Biochemist: Which surface does this minibinder cover on its target, an SRPBCC family protein from Chloroflexota?

The target sequence is MTTIIKSIEINATRDTIRKYYAHPVNTPKWSHLLTVWEPEEAWPSAGATAKMGIKSGGLNVEGVATTLAYNEETMAHHFRHEPDNQIMAPSDTWFTFDEKDGKIMVTTKVEYTIPGSFLGKALDKLFVERQNSKDIEQQLVNLKVLAEEDST

The 90-residue starting binder is LHEYVANMIEALQDPEYRRGVYRIIRETGGYSEAAADEIMEQMLRIRDAVSYRRRQGQPLTREELIALLQEAARRSGRAFFQRFIDVARQ

Modelled complex:
Amino acid sequence: MTTIIKSIEINATRDTIRKYYAHPVNTPKWSHLLTVWEPEEAWPSAGATAKMGIKSGGLNVEGVATTLAYNEETMAHHFRHEPDNQIMAPSDTWFTFDEKDGKIMVTTKVEYTIPGSFLGKALDKLFVERQNSKDIEQQLVNLKVLAEEDST
Amino acid sequence: LHEYVANMIEALQDPEYRRGVYRIIRETGGYSEAAADEIMEQMLRIRDAVSYRRRQGQPLTREELIALLQEAARRSGRAFFQRFIDVARQ
Repeated sequence: MTTIIKSIEINATRDTIRKYYAHPVNTPKWSHLLTVWEPEEAWPSAGATAKMGIKSGGLNVEGVATTLAYNEETMAHHFRHEPDNQIMAPSDTWFTFDEKDGKIMVTTKVEYTIPGSFLGKALDKLFVERQNSKDIEQQLVNLKVLAEEDST
Repeated sequence: LHEYVANMIEALQDPEYRRGVYRIIRETGGYSEAAADEIMEQMLRIRDAVSYRRRQGQPLTREELIALLQEAARRSGRAFFQRFIDVARQ
């Protein structure tokens, strides 16, 4: 079990961020790692699913994402991605959006398992952790840029 | 999986990651300092080729990457590079 936590401060309103986060037609505008994105209309509401393919650690992992919890007011969101082949373990992702002084602190937490079966446990762990950390951070940067440009 | 191998090798441009990989070669792989230095030198040569071809919009094919790994394996770290070759073939 590996955990990554990244945060970014976005100088935009919650409503502006909601436009890009809570309306799944807009997810590809900031999540450039998506290879497949077919959400149910109700996404991100609790129980909604999405067919989700994502590039992670140099791999394309296709599967189904399910929203396990969603707060309509704050947009706090927990979803689980279950890979199609069942060989890879599910991952869990949390997003939170904390308001402070007219700005929003967006935090992403991801929990996942590295199989360690390619180049060996140590190399796979080192590389996959680095790649996933950079990818998660870049997605937050993309959201920040998009939301702040829309606010001006 | 040859793109995974290429991505891993290209990431060696980051000094912090490079130091981590070197430590793994020495400590987990059990290679001497001289052997680990030579292995890293070969990896950095492959990294240069990966980066050059990507900048030209002509990424190394699976066969080209394997050929570079095979040459490295002949020079040093045969078991280490053979693992990369096996993964690149998948």

Structural biologist: It covers a largely hydrophobic patch formed by the target's Phe118 and Leu119, in a loop, and the following helix, which carries Leu123, Leu126, Phe127 and Arg130. A neighboring stretch, Lys55 to Leu59, borders the patch. The structures and binding changes here all come from prediction, with nothing measured. Each variant is compared with the baseline, the best design so far.

Biochemist: What happens with Tyr4 to Ser, in the binder's first helix?

Structural biologist: Predicted affinity falls sharply. Tyr4 lies against the target's Leu59, Phe118, Leu119 and Phe127 and hydrogen bonds to Asp124. With serine, the model cannot place the binder reliably. Serine keeps a hydroxyl but probably lacks the reach and surface to fill this site.

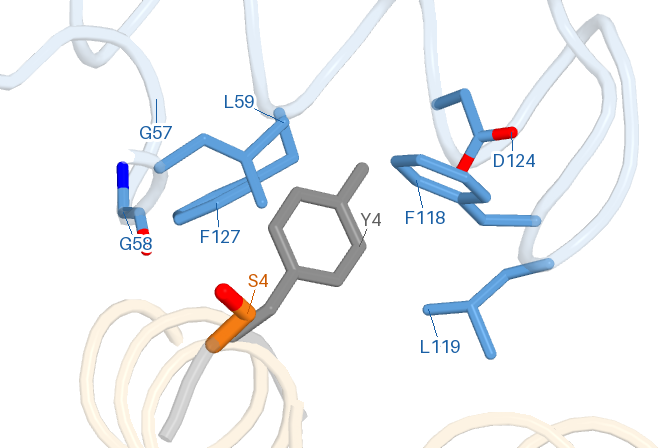
Tyr4 to Ser, overlaid on the earlier pose near Leu59, Phe118, Leu119, Asp124 and Phe127, with the old side chain gray, the new one orange and target residues blue. The close-ups each come from a single predicted structure, whose polar contacts are dashed; the text follows the consensus of the predictions, so the two can differ.

Biochemist: And Gly20 to Phe, in the second helix?

Structural biologist: It comes out far behind in the prediction. Gly20 only grazes the target's Leu126, and the phenylalanine variant has no dependable binding arrangement. A broad, rigid ring may not fit the space available.

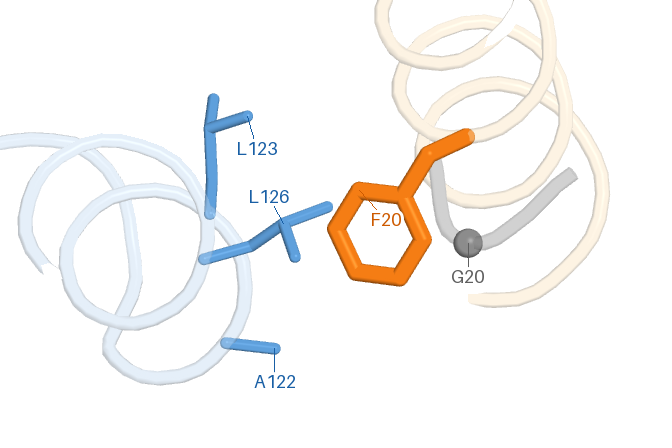
Gly20 to Phe, with the target's Ala122, Leu123 and Leu126.

Biochemist: How does Arg83 to Val fare, in the fifth helix?

Structural biologist: That mutation is predicted to be very harmful. Arg83 hydrogen bonds to the backbone of the target's Ser117 and Phe118 and rests on Leu119. With valine, the binder's position becomes uncertain. A short, branched side chain presumably cannot reach the loop as arginine does, and it offers no hydrogen bonds.

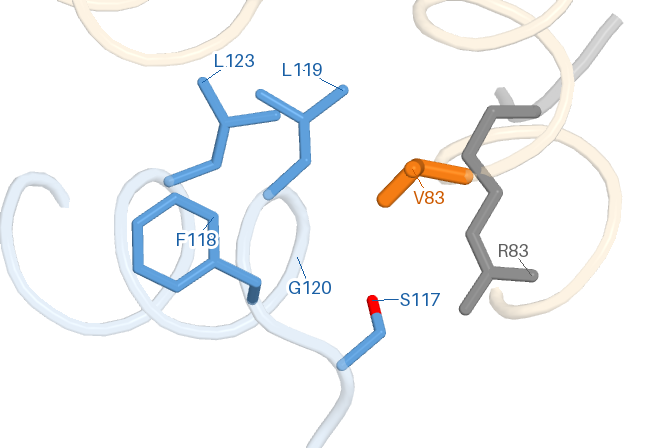
Arg83 to Val, beside the target's Ser117, Phe118 and Leu119.

Biochemist: What about Val21 to Leu, in the second helix?

Structural biologist: Predicted affinity falls. Leucine touches the target's Leu123 just as valine does, but the binder's Phe80 loses its own contact with Leu123. The extra bulk may disturb the packing around that shared partner.

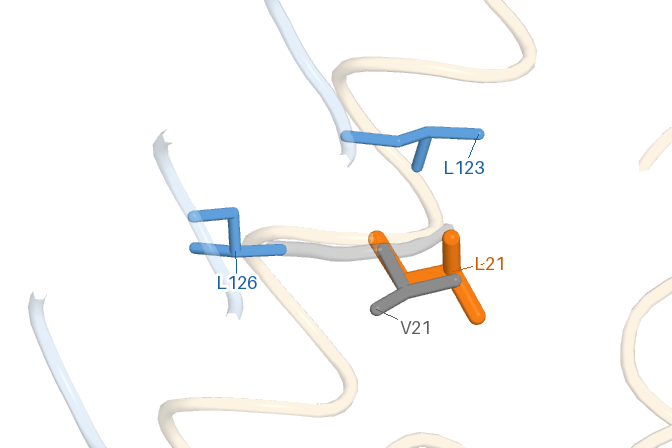
Val21 to Leu, with the target's Leu123 and Leu126.

Biochemist: On the same helix, what does Tyr17 to Gln do?

Structural biologist: It brings a large drop in predicted affinity. Tyr17 nestles against the target's Leu126, Phe127 and Arg130, whereas glutamine leaves the complex poorly defined. A flexible polar side chain is probably a poor substitute for a flat ring on that surface.

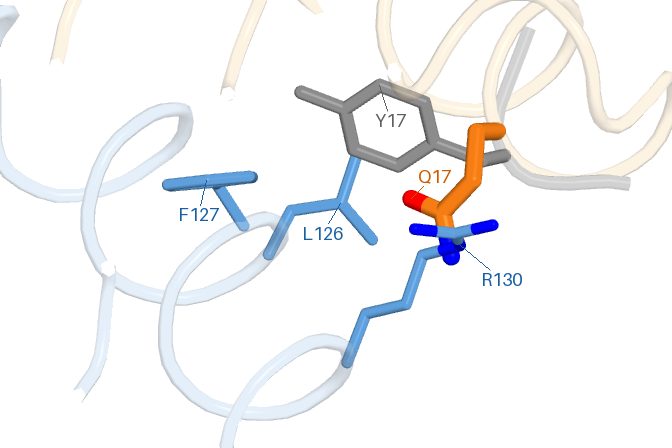
Tyr17 to Gln, overlaid on the earlier pose near the target's Leu126, Phe127 and Arg130.

Biochemist: And Leu1 to Ile, at the binder's amino terminus?

Structural biologist: Isoleucine comes out behind in the prediction. Leu1 sits against the target's Phe118, while isoleucine gives that up and merely brushes Leu59. The two are isomers, so the position of the branch seems to matter.

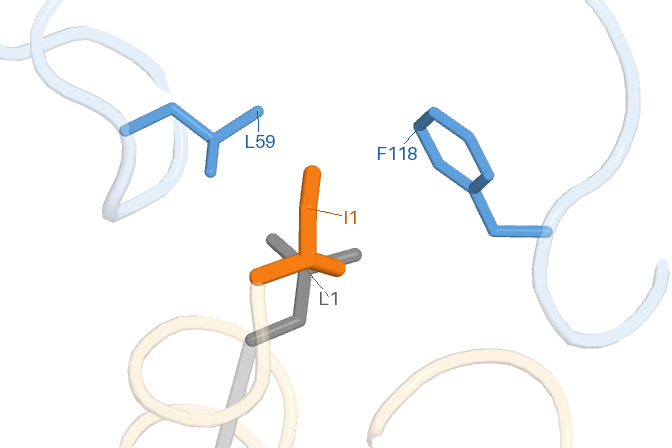
Leu1 to Ile, with the target's Leu59 and Phe118.

Biochemist: What happens with Tyr17 to Phe?

Structural biologist: Predicted affinity rises, and this variant becomes the baseline. The ring still meets the target's Leu126, Phe127 and Arg130. Elsewhere, the binder's Glu3 gains a salt bridge to Lys55 and its Asn7 a hydrogen bond to the Gly57 backbone, while its Met8 loses touch with Leu123. Taken with the glutamine result, this suggests that the ring matters and the hydroxyl is dispensable. Removing it may let the binder settle a little differently.

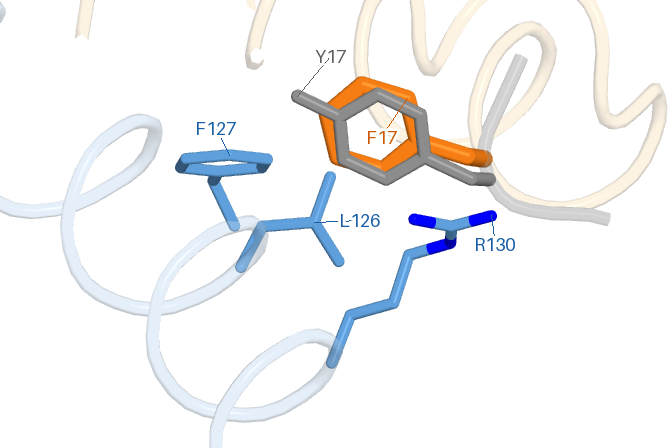
Tyr17 to Phe, with the target's Leu126, Phe127 and Arg130.

Biochemist: How about Phe84 to Asp, in the fifth helix?

Structural biologist: The variant lands far behind in the prediction. Phe84 covers the target's Leu119 and Leu123, and with aspartate no trustworthy placement emerges. Losing the ring and putting a charge against leucines are both likely to be costly.

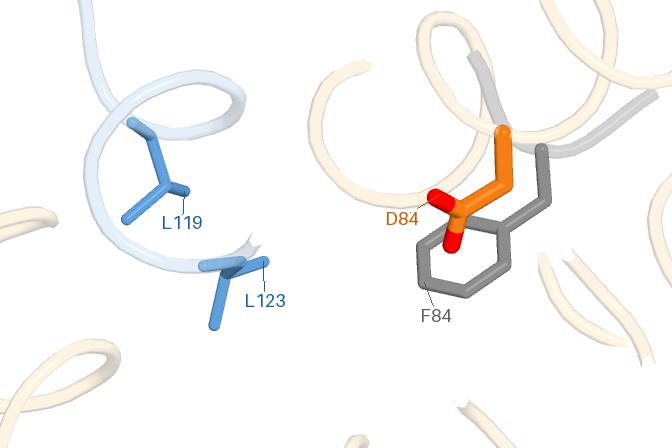
Phe84 to Asp, with the target's Leu119 and Leu123.

Biochemist: What does Glu3 to Asp do, in the first helix?

Structural biologist: It is predicted to be harmless, with no clear gain, so the baseline stays. The shorter aspartate loses the salt bridge to the target's Lys55. The binder's Asn7 also leaves Phe127, while its Met8 regains Leu123. Either these changes offset each other or the salt bridge contributes little.

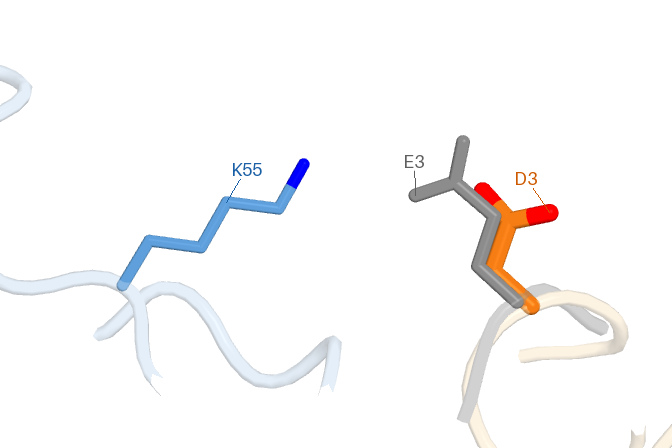
Glu3 to Asp, with the target's Lys55.

Biochemist: And Tyr4 to Thr?

Structural biologist: Predicted affinity falls steeply. In this baseline, Tyr4 touches the target's Val128 as well as its earlier partners, and still hydrogen bonds to Asp124. Threonine, like serine, leaves the binding arrangement unresolved. Both results suggest that a small alcohol cannot replace the large ring.

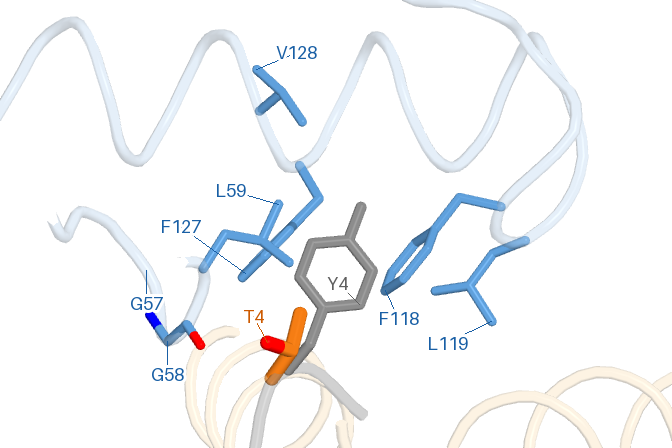
Tyr4 to Thr, with the target's Leu59, Phe118, Leu119, Phe127 and Val128.

Biochemist: What about Thr28 to Trp, in the second helix?

Structural biologist: That is predicted to be harmful. Threonine makes only glancing contact with the target's Ala122, and tryptophan finds no consistent partner on the target. The added bulk buys no packing, though the contacts do not show why it should cost anything.

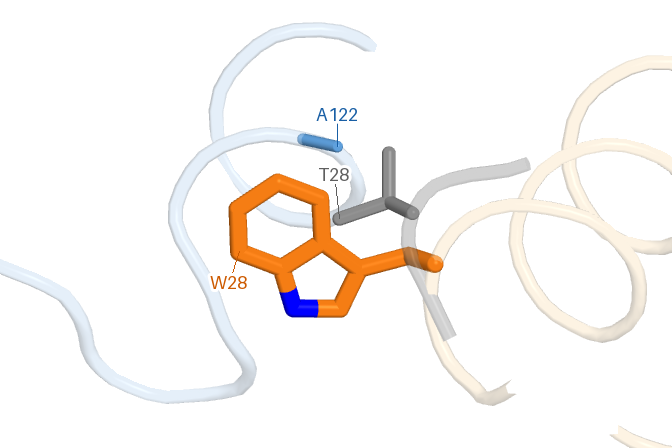
Thr28 to Trp, with the target's Ala122.

Biochemist: How does Asn7 to Val fare, in the first helix?

Structural biologist: It comes out a long way behind in the prediction. Valine keeps asparagine's contacts with the target's Gly57 and Phe127 but loses the hydrogen bond to the Gly57 backbone. The salt bridge from the binder's Glu3 to Lys55 also goes, though Glu3 to Asp loses that without penalty. Valine branches close to the backbone, which may suit this helical position poorly.

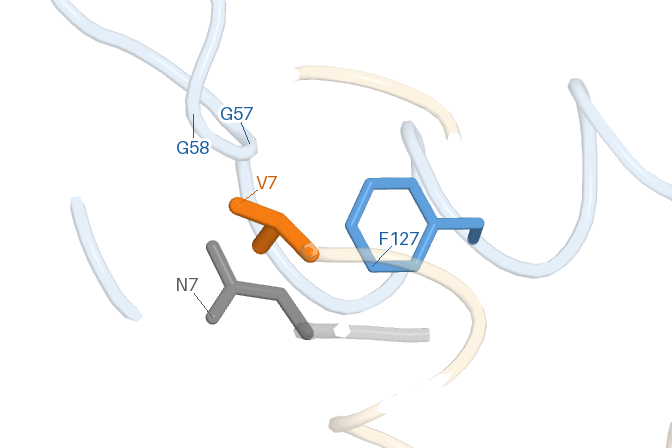
Asn7 to Val, with the target's Gly57, Gly58 and Phe127.

Biochemist: What happens with Gly20 to Glu?

Structural biologist: The mutation is predicted to be helpful, and it joins Phe17 in the new baseline. Glutamate lies against the target's Leu126, which glycine scarcely reaches, and the binder's Met8 recovers its contact with Leu123. Unlike phenylalanine, glutamate is slim and flexible, so it can plausibly lay its methylene groups on the leucine and turn its charge toward water. It also generally favors a helix more than glycine does.

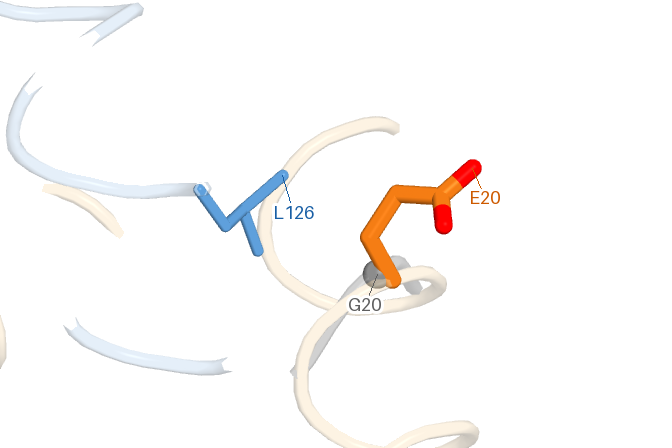
Gly20 to Glu, with the target's Leu126.

Biochemist: And Ser76 to Ala, in a binder loop?

Structural biologist: Predicted affinity falls. Neither residue makes lasting contact with the target, so the interface does not explain it. The serine might help shape its own loop.

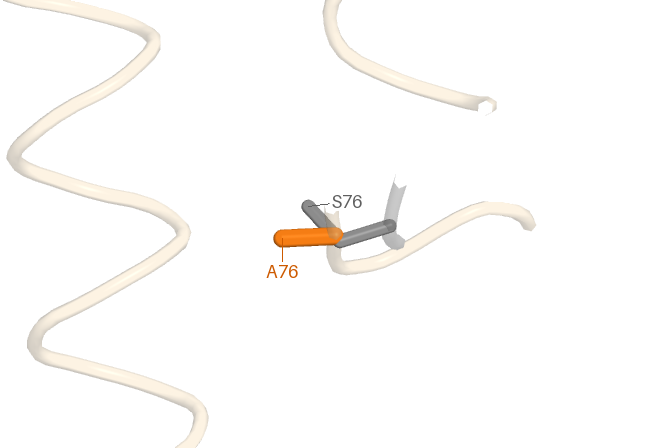
Ser76 to Ala, with no target residue close enough to draw.

Biochemist: What about Glu38 to Ala, in the third helix?

Structural biologist: It comes out about level in the prediction, and the baseline keeps glutamate. Neither side chain engages the target, so this charge appears to matter little.

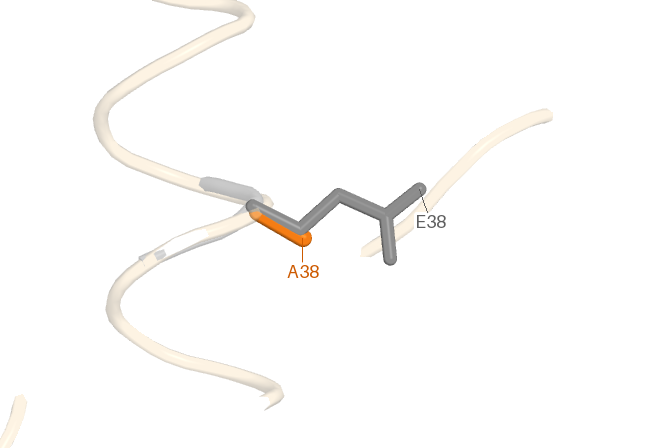
Glu38 to Ala, with no target residue near enough to show.

Biochemist: And Tyr52 to Glu, on that same helix?

Structural biologist: Predicted affinity is essentially unchanged, so tyrosine stays. This position has no regular target partner before or after, which probably explains why it tolerates trading a ring for a charge.

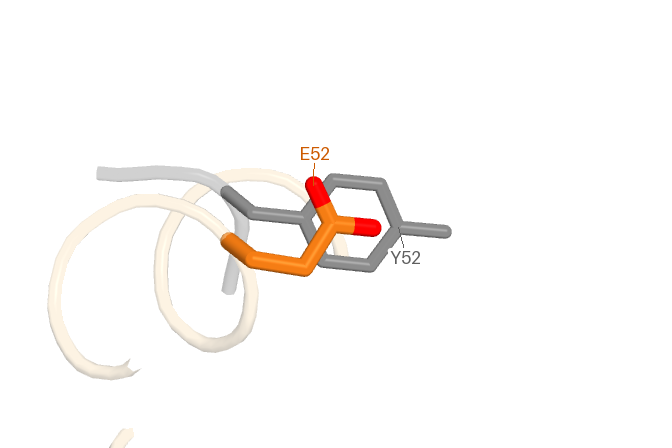
Tyr52 to Glu, with no target residue within drawing range.

Biochemist: What does Asn7 to Met do?

Structural biologist: It is predicted to be neutral and is not carried forward. Methionine rests on the target's Gly57, giving up the backbone hydrogen bond and the contact with Phe127. That hydrogen bond therefore seems replaceable, and valine's awkward shape is the likelier reason for its result.

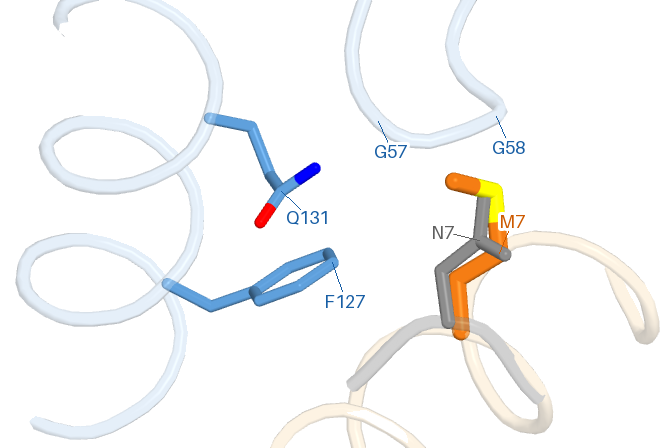
Asn7 to Met, with the target's Gly57, Gly58, Phe127 and Gln131.

Biochemist: Which design is best overall?

Structural biologist: The one carrying Tyr17 to Phe and Gly20 to Glu. It comes out ahead of the starting binder in the prediction, and its interface is modelled with confidence.

Its sequence is LHEYVANMIEALQDPEFRREVYRIIRETGGYSEAAADEIMEQMLRIRDAVSYRRRQGQPLTREELIALLQEAARRSGRAFFQRFIDVARQ

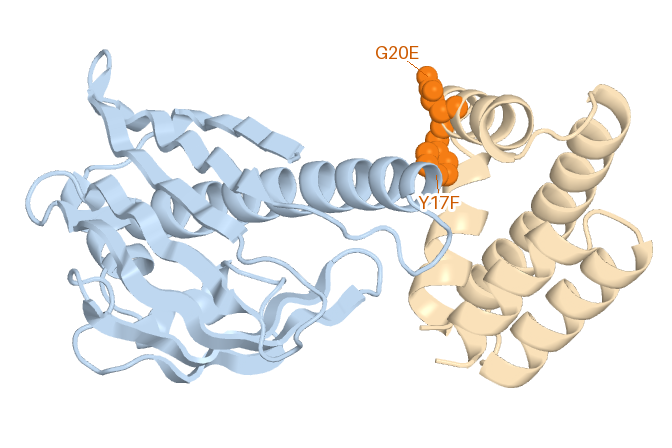
The whole final complex, with the target pale blue, the binder pale orange and the side chains that differ from the start as orange spheres.

Biochemist: So what does this target want from a binder?

Structural biologist: The predictions favor close hydrophobic cover of its loop and helix, built around the binder's aromatic residues. Tyr4 fills the site by the target's Leu59, Phe118, Leu119 and Phe127 and bonds to Asp124. Phe17 meets Leu126, Phe127 and Arg130, and Phe84 covers Leu119 and Leu123.

Around those rings, the predictions favor leucine at binder position 1, compact valine at 21, flexible glutamate at 20 and long arginine at 83, although Arg83 retains only its Leu119 contact in the final model. Position 7 accepts asparagine or methionine. The binder's Met8, Ala11, Ile24 and Val87 add packing, and its Asp14 pairs with the target's Arg130, but no variant tests them. Positions 3, 38 and 52 look tolerant.

The changes predicted to be worth avoiding are small or polar replacements for the interface rings, valine at 7 or 83, isoleucine at 1, alanine at 76, a large ring at 20 or 28, and extra bulk at 21.